# Shaping a nanobody against an archaeal HNH endonuclease

The target is an archaeal HNH endonuclease, or possibly one domain of it. Its site combines helices and loops, with aromatic side chains set among charged ones.

Target sequence: MSISLKQLEKAIKKSYCRESCHYKFLWDDKSLPDSAGHCRVVSLIVNDYFGGDILYSNVKGNPKWDHYWNRLDNGKEVDFTMDQFPKNVKFVKFKIISRKDVLSSKRTQKGYRILKKRLFKIL

Starting nanobody (VHH) sequence: QVQLQESGGGLVQAGGSLRLSCAASGSSISGEETTWYRQAPGKQREWVATMILGYRIFYASSVEGRFTLSRDNAKNTVYLQMNSLKPEDTAVYYCNLEVDGTDYWGQGTQVTVSS

The two are predicted to dock like this:
């Protein structure tokens, strides 16, 4: 399958829903964009299409806010869900996390299935 | 069968306090997403506060510093302590529990804050 990063990002943005969000309160918080609560699922989808590493960190000063994004084999970092954070956000040092570990959560498995299904309708 | 019952609402003067309770049956609140929402007449439901994993707590910016979530595992109950209440906090407050992607709602409890 041949799709660009930009095409994938546009399709993902159209696919977000409350049911694919990791915690429903993130969707219901009017101050947050639709991407909030989707970083785990989006990182898996980017990994599906482009491979590479999944990166994990949390917000410095608010360690319970987890963040997941991607680093492609050429070293390019891809983060379609960064808009959920304020511009001055700081993260602790990231770790590489396996696809298996990201998928170990039932919430992630469900959101991944839902967002993939909706994504296929758009692509 | 999951059921939620809210209590503790009432009429209070601005600056006052109320403590809301959400008692759950049919599922443990431990490890689940428990959330308070509120809805004023003619407005959309607004997120207020959430507890996840039994200890991680998040608040809407409009209530942070004034409202406090807590729980009692023995009573399977979540509490919302509301201090420094303002007229704009007037709403029906709903407790929500999400279990395996399904939302369960209580019937709501009215909070009215007079100026």

On the target, helices supply Arg18, Lys24, Phe25, Asp28, Lys106, Arg107 and Lys110, while loops supply His22, Tyr23, Asp29, Lys30, Lys64 and Trp65. The binder meets them with its framework and its CDR loops. Numbering is sequential along each chain and follows no antibody scheme.

Every structure and outcome here is computed, not measured. Each trial mutates the current lead, the best design so far, and is compared with it.

## 1. p.Glu33Asp/p.Asp103Glu

The binder's Glu33, in CDR1, packs against the target's Tyr23 and Lys24, hydrogen-bonds to the backbone of Lys24 and Phe25, and forms a salt bridge with Arg107. Its Asp103, in CDR3, pairs with the target's Arg18. Is binding lost when one acid is shortened and the other lengthened?

No, a gain is predicted, and both mutations enter the lead. Asp33 keeps only the Arg107 bridge, and Glu103 still pairs with Arg18. The new lengths may suit these pairings better, but this trial cannot divide the credit.

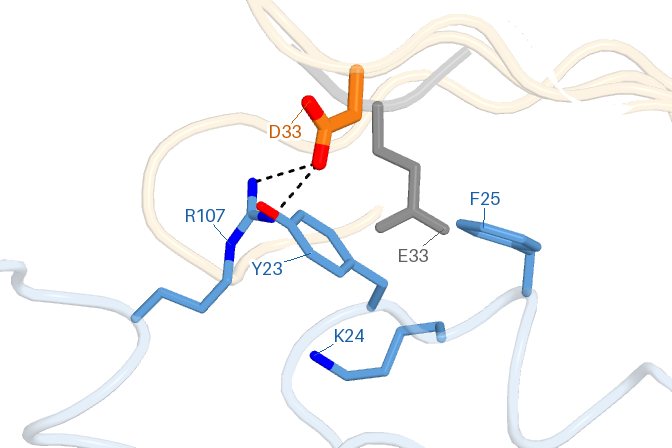
The p.Glu33Asp site, with the old side chain in gray, the new one in orange, and the target's Tyr23, Lys24, Phe25 and Arg107 in blue. Throughout, dashed lines are the polar contacts of just the one model drawn; the text follows the consensus of the predictions, so the two can differ.

## 2. p.Glu103Arg

The binder's Glu103 bridges to the target's Arg18. Which binds more strongly, the current lead or a variant with arginine here?

The lead, by a wide predicted margin. The variant cannot be placed reliably on the target, plausibly because an attraction to Arg18 becomes a repulsion.

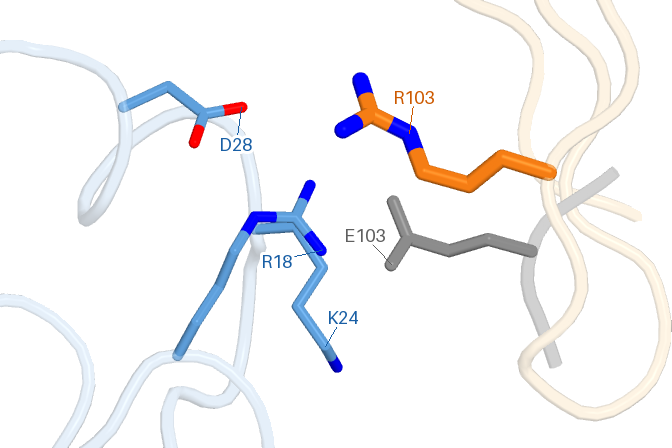
The p.Glu103Arg site with the target's Arg18, Lys24 and Asp28.

## 3. p.Ile57Trp/p.Gly101Tyr

In CDR2, Ile57 only grazes the target's Lys64. In CDR3, the backbone of Gly101 hydrogen-bonds to the target's Lys110. Are aromatic rings at both positions worth having?

Probably not, as binding is predicted to fall. Trp57 makes a backbone hydrogen bond to Lys64, and Tyr101 rests on Lys110 and bonds to the Lys106 backbone. However, the binder's Glu98 loses its bridge to the target's Arg107. Either ring may be too bulky.

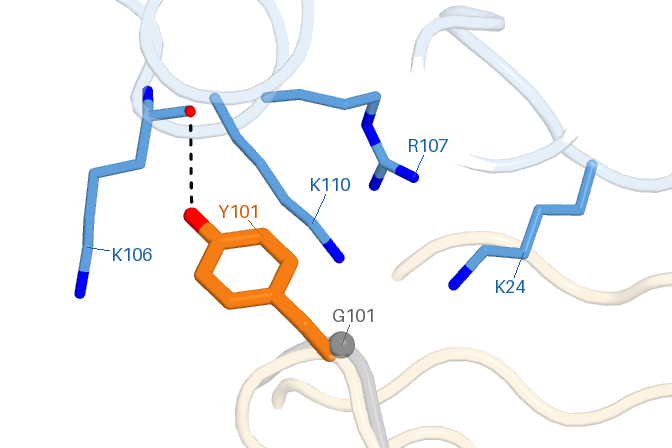
The p.Gly101Tyr site with the target's Lys24, Lys106, Arg107 and Lys110, the old binder overlaid on the new pose.

## 4. p.Glu103Trp

Here a large ring replaces the binder's acidic partner for the target's Arg18. Would you expect an improvement on the current lead?

No, the prediction is a long step backward, and no dependable pose emerges. Tryptophan can stack against arginine, but that apparently does not replace the charge pairing here.

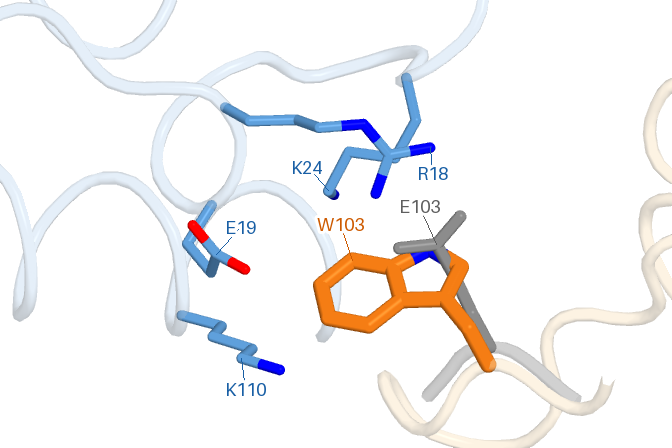
The p.Glu103Trp site with the target's Arg18, Glu19, Lys24 and Lys110.

## 5. p.Asp100Gln

Asp100, in CDR3, lies against the target's Lys106. Does neutral glutamine improve recognition?

No, predicted recognition is about the same, so Asp100 stays. Gln100 finds no lasting contact. The binder's Glu98 loses its bridge to the target's Arg107, while Glu103 gains one to Lys24, and such exchanges may cancel out.

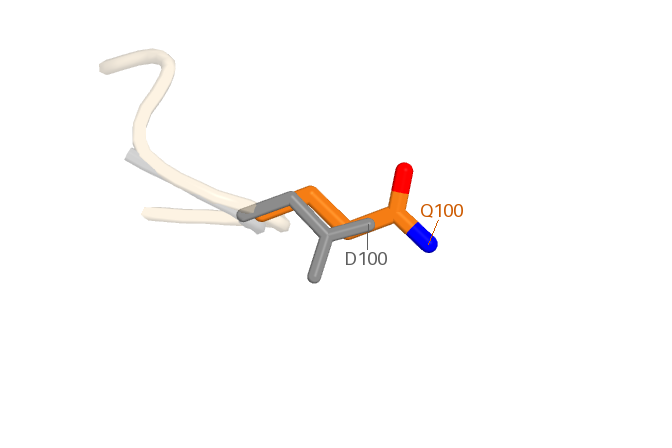
The p.Asp100Gln site, with the old binder overlaid on the new pose and no target residue near enough to draw.

## 6. p.Glu98Gln

Glu98, in CDR3, forms salt bridges with the target's Lys24 and Arg107. Is binding lost when its charge is removed?

No, binding is predicted to strengthen, and Gln98 joins the lead. It merely brushes His22, Lys24 and Arg107. Elsewhere, the binder's Leu53 and Tyr55 settle against the target's Lys64, and Thr102 hydrogen-bonds to Lys110. Shielding a charge from water has a cost, which the old bridges may not have repaid.

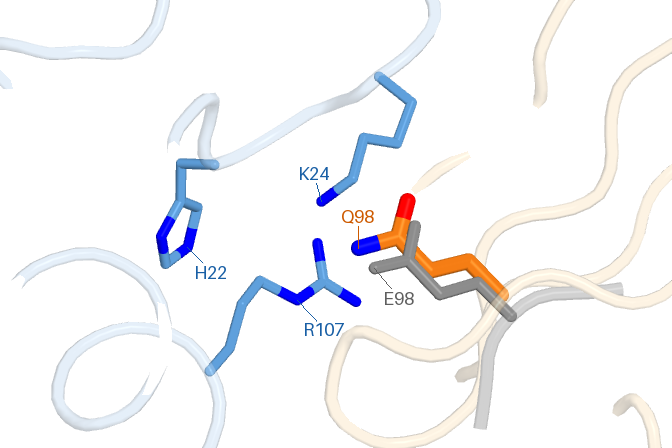
The p.Glu98Gln site with the target's His22, Lys24 and Arg107.

## 7. p.Leu53Asn

Leu53, in CDR2, now leans on the target's Lys64. How does a polar asparagine rank against it?

The two look equivalent in the prediction, and Leu53 remains. Asn53 just skims the target's Tyr23, while the binder's Ile52 gains contact with Phe25. The leucine's contact seems dispensable or easily offset.

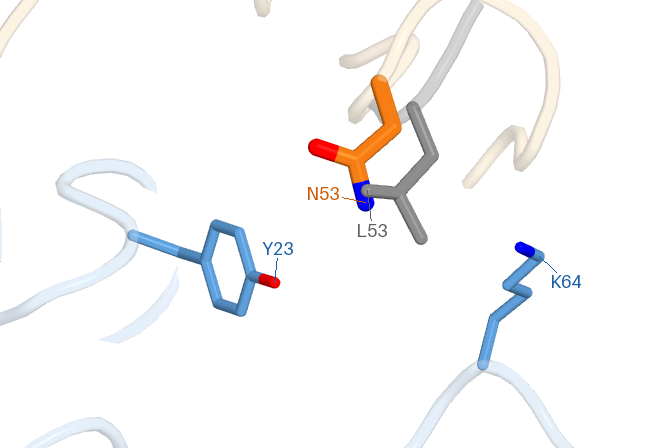
The p.Leu53Asn site with the target's Tyr23 and Lys64.

## 8. p.Gly101Val

The binder's Gly101 holds the target's Lys110 through a backbone hydrogen bond. Is a small branched side chain worth adding?

Probably, yes. A gain is predicted, and Val101 is carried forward. It nestles against Lys106, Arg107 and Lys110, and the backbone of the binder's Asp100 bonds to Arg107, although Thr102 releases Lys110. Lysine and arginine have hydrocarbon stems beneath their charged tips, and valine probably exploits these.

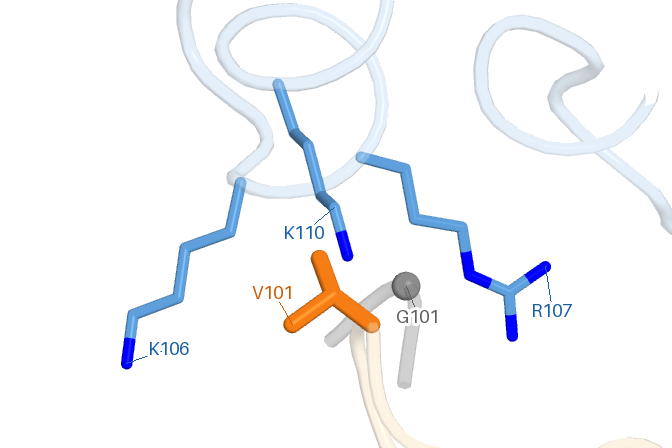
The p.Gly101Val site with the target's Lys106, Arg107 and Lys110.

## 9. p.Asp33Tyr

The binder's Asp33 now touches the target's Tyr23 as well as bridging to Arg107. Would tyrosine be an improvement on the current lead?

No, it is a predicted step backward. Tyr33 packs against both residues and hydrogen-bonds to the Lys24 backbone, but the salt bridge is gone, as are several contacts elsewhere. Charge likely matters more here than added surface.

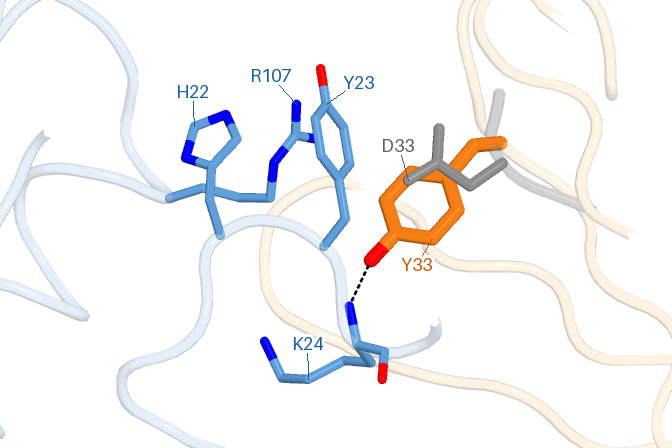
The p.Asp33Tyr site with the target's His22, Tyr23, Lys24 and Arg107.

## 10. p.Thr35Ser/p.Tyr55Leu/p.Arg56Leu

Thr35, in CDR1, hardly reaches the target's Phe25. In CDR2, Tyr55 rests on the target's Lys64 and Arg56 hydrogen-bonds to Asn62. Do these mutations together improve recognition?

Yes, predicted recognition improves, and all three enter the lead. Both leucines pack against Lys64, Ser35 has no steady partner, and the binder's Tyr37 loses its hydrogen bond to the target's Arg18. Replacing a positive charge near Lys64 with hydrocarbon may help, though no mutation is tested alone.

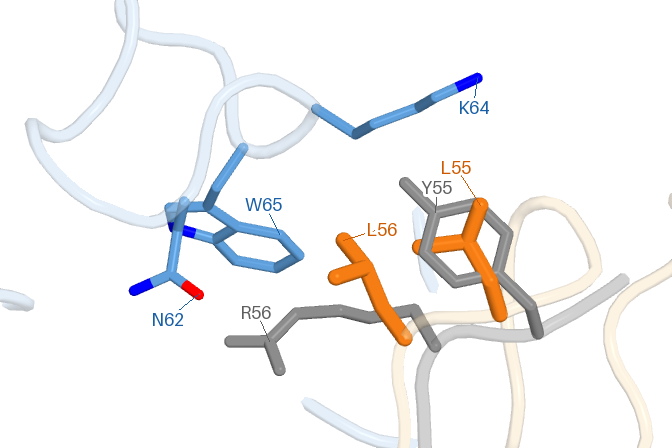
The p.Tyr55Leu/p.Arg56Leu sites with the target's Asn62, Lys64 and Trp65.

## 11. p.Glu103Gln

The binder's Glu103 bridges to the target's Arg18 and now also packs against Lys24. Is binding lost with glutamine, which is similar in shape but neutral?

Yes, predicted binding declines, and Glu103 stays. Gln103 makes only glancing contact with either residue, suggesting that the charge holds this side chain in place.

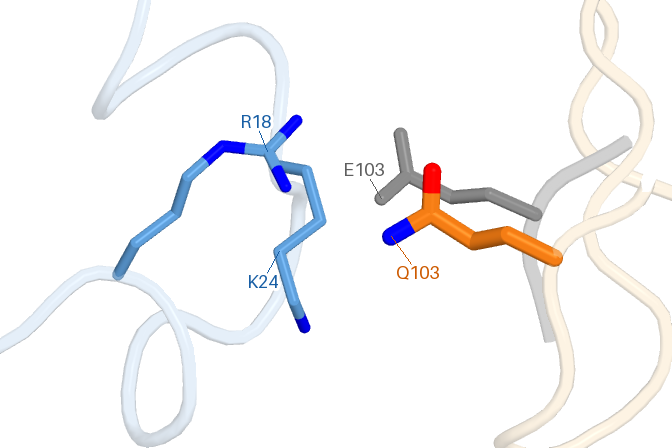
The p.Glu103Gln site with the target's Arg18 and Lys24.

## 12. p.Glu103Tyr

Tyrosine offers a ring and a hydroxyl where the binder's Glu103 meets the target's Arg18 and Lys24. Which binds more strongly, variant or lead?

The current lead is predicted to be far stronger. Tyr103 packs against Lys24 and hydrogen-bonds to it, but abandons Arg18. The new bond seems a poor substitute for that salt bridge.

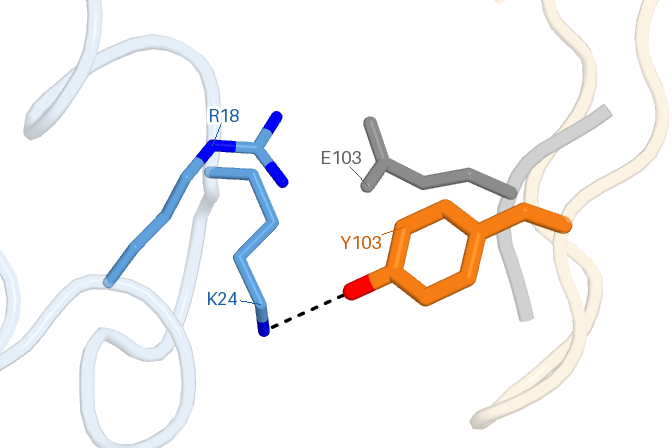
The p.Glu103Tyr site with the target's Arg18 and Lys24.

## 13. p.Phe58Leu

Phe58, in CDR2, sits against the target's Phe25 and Trp65. Is a switch to leucine worthwhile?

Probably not, since weaker binding is predicted. Leu58 touches the same partners, so its contacts alone do not explain the drop. A flat ring may fit these aromatic neighbors more closely.

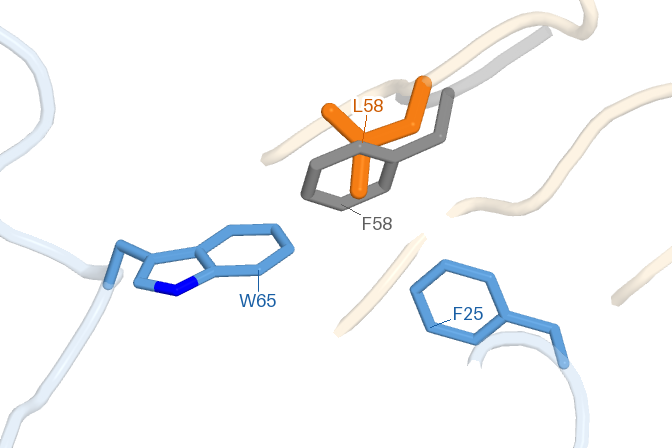
The p.Phe58Leu site with the target's Phe25 and Trp65.

## 14. p.Thr50Tyr

Thr50, in CDR2, also packs against the target's Phe25. Would you expect tyrosine to improve on the current lead?

No, a large setback is predicted. Tyr50 still meets Phe25, but the binder's Asp33, Trp47 and Leu53 lose contact with the target's Tyr23, Asp28 and Lys64, respectively. The larger side chain probably wedges the surfaces apart.

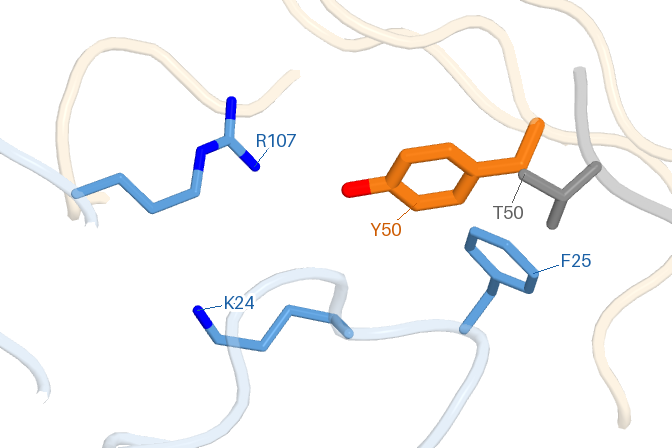
The p.Thr50Tyr site with the target's Lys24, Phe25 and Arg107.

## 15. p.Glu103Asp

The binder's Glu103 engages the target's Arg18 and Lys24. Does restoring the original, shorter acid improve recognition?

No, predicted recognition worsens sharply. Asp103 keeps the Arg18 bridge but leaves Lys24. The pose shifts, and the framework's Trp47 comes away from the target's Asp28 and Asp29. In this design, glutamate's extra reach appears to allow the bridge without displacing the binder.

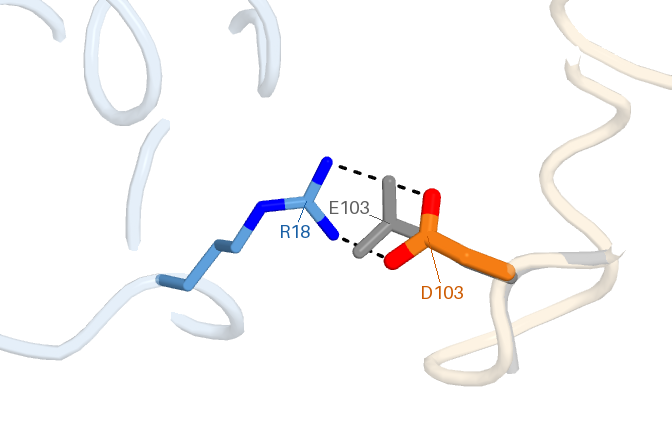
The p.Glu103Asp site with the target's Arg18, the old binder overlaid on the new pose.

## 16. p.Ser35Asp

The binder's Ser35 has no consistent contact with the target. Is binding lost with an acid here?

Yes, predicted binding falls steeply, and Ser35 stays. Asp35 forms a salt bridge with the target's Lys24, but the pose shifts, with the binder's Asp33 leaving Tyr23 and Trp47 leaving Asp28 and Asp29. The new bridge seems to come at the expense of the wider fit.

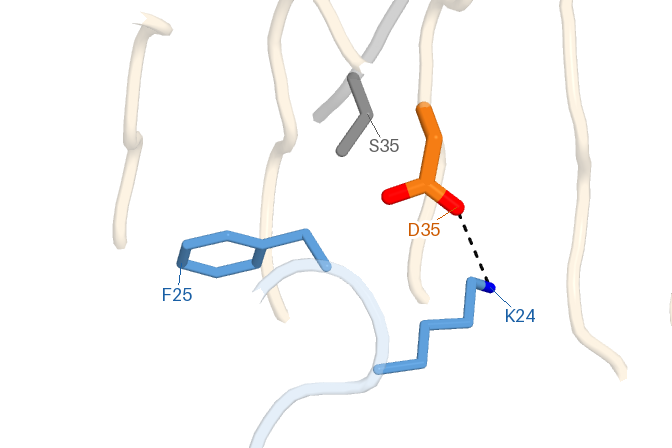
The p.Ser35Asp site with the target's Lys24 and Phe25.

## 17. p.Ile52Val/p.Phe58Tyr/p.Val101Gly

In CDR2, Ile52 touches the target's Tyr23, Phe25 and Trp65, and Phe58 shares the latter two. In CDR3, Val101 covers Lys106, Arg107 and Lys110. How does this triple variant rank against the current lead?

The lead is predicted to bind much more strongly. In a shifted pose, Val52 retains only Tyr23, Gly101 scarcely meets Lys110, and Tyr58 adds Lys64 to its partners. Lost nonpolar packing is a likely cause, consistent with trial 8, though the individual effects cannot be separated.

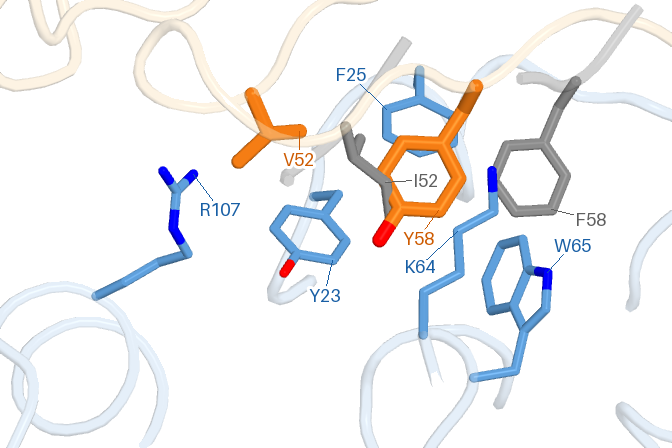
The p.Ile52Val/p.Phe58Tyr sites with the target's Tyr23, Phe25, Lys64, Trp65 and Arg107.

## The resulting design

The best design comes from trial 10 and carries p.Glu33Asp/p.Thr35Ser/p.Tyr55Leu/p.Arg56Leu/p.Glu98Gln/p.Gly101Val/p.Asp103Glu. It is predicted to bind far better than the starting nanobody, with a confidently modelled interface.

Final sequence: QVQLQESGGGLVQAGGSLRLSCAASGSSISGEDTSWYRQAPGKQREWVATMILGLLIFYASSVEGRFTLSRDNAKNTVYLQMNSLKPEDTAVYYCNLQVDVTEYWGQGTQVTVSS

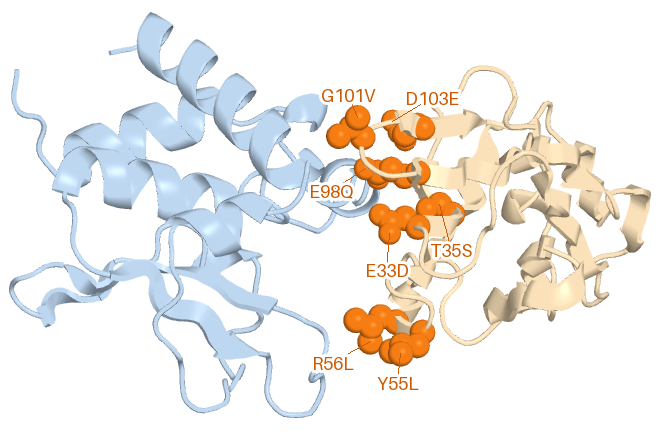
The whole final complex, with the target in pale blue, the binder in pale orange, and side chains that differ from the start as orange spheres.

## What this target wants from a binder

The predictions favor well-placed acids. Binder position 103 needs glutamate's charge and length to pair with the target's Arg18, and aspartate at 33 suits Arg107. Elsewhere, neutral residues fare better: glutamine over glutamate at 98, and serine over aspartate at 35.

They also favor close nonpolar packing. The binder's Thr50, Ile52 and Phe58 cover the target's aromatic patch of Tyr23, Phe25 and Trp65, and Val101 fits against Lys106, Arg107 and Lys110. Leucines at 55 and 56, tested only as part of a group, lie against Lys64. The framework's Tyr37 and Trp47, never mutated here, meet the region around the target's Asp28. Binder positions 53 and 100 each tolerate the substitution tried.

The predictions argue against tyrosine at 33 or 50, leucine at 58, and every tested replacement for Glu103. Above all, they discourage buying a new contact at the cost of the fit around it.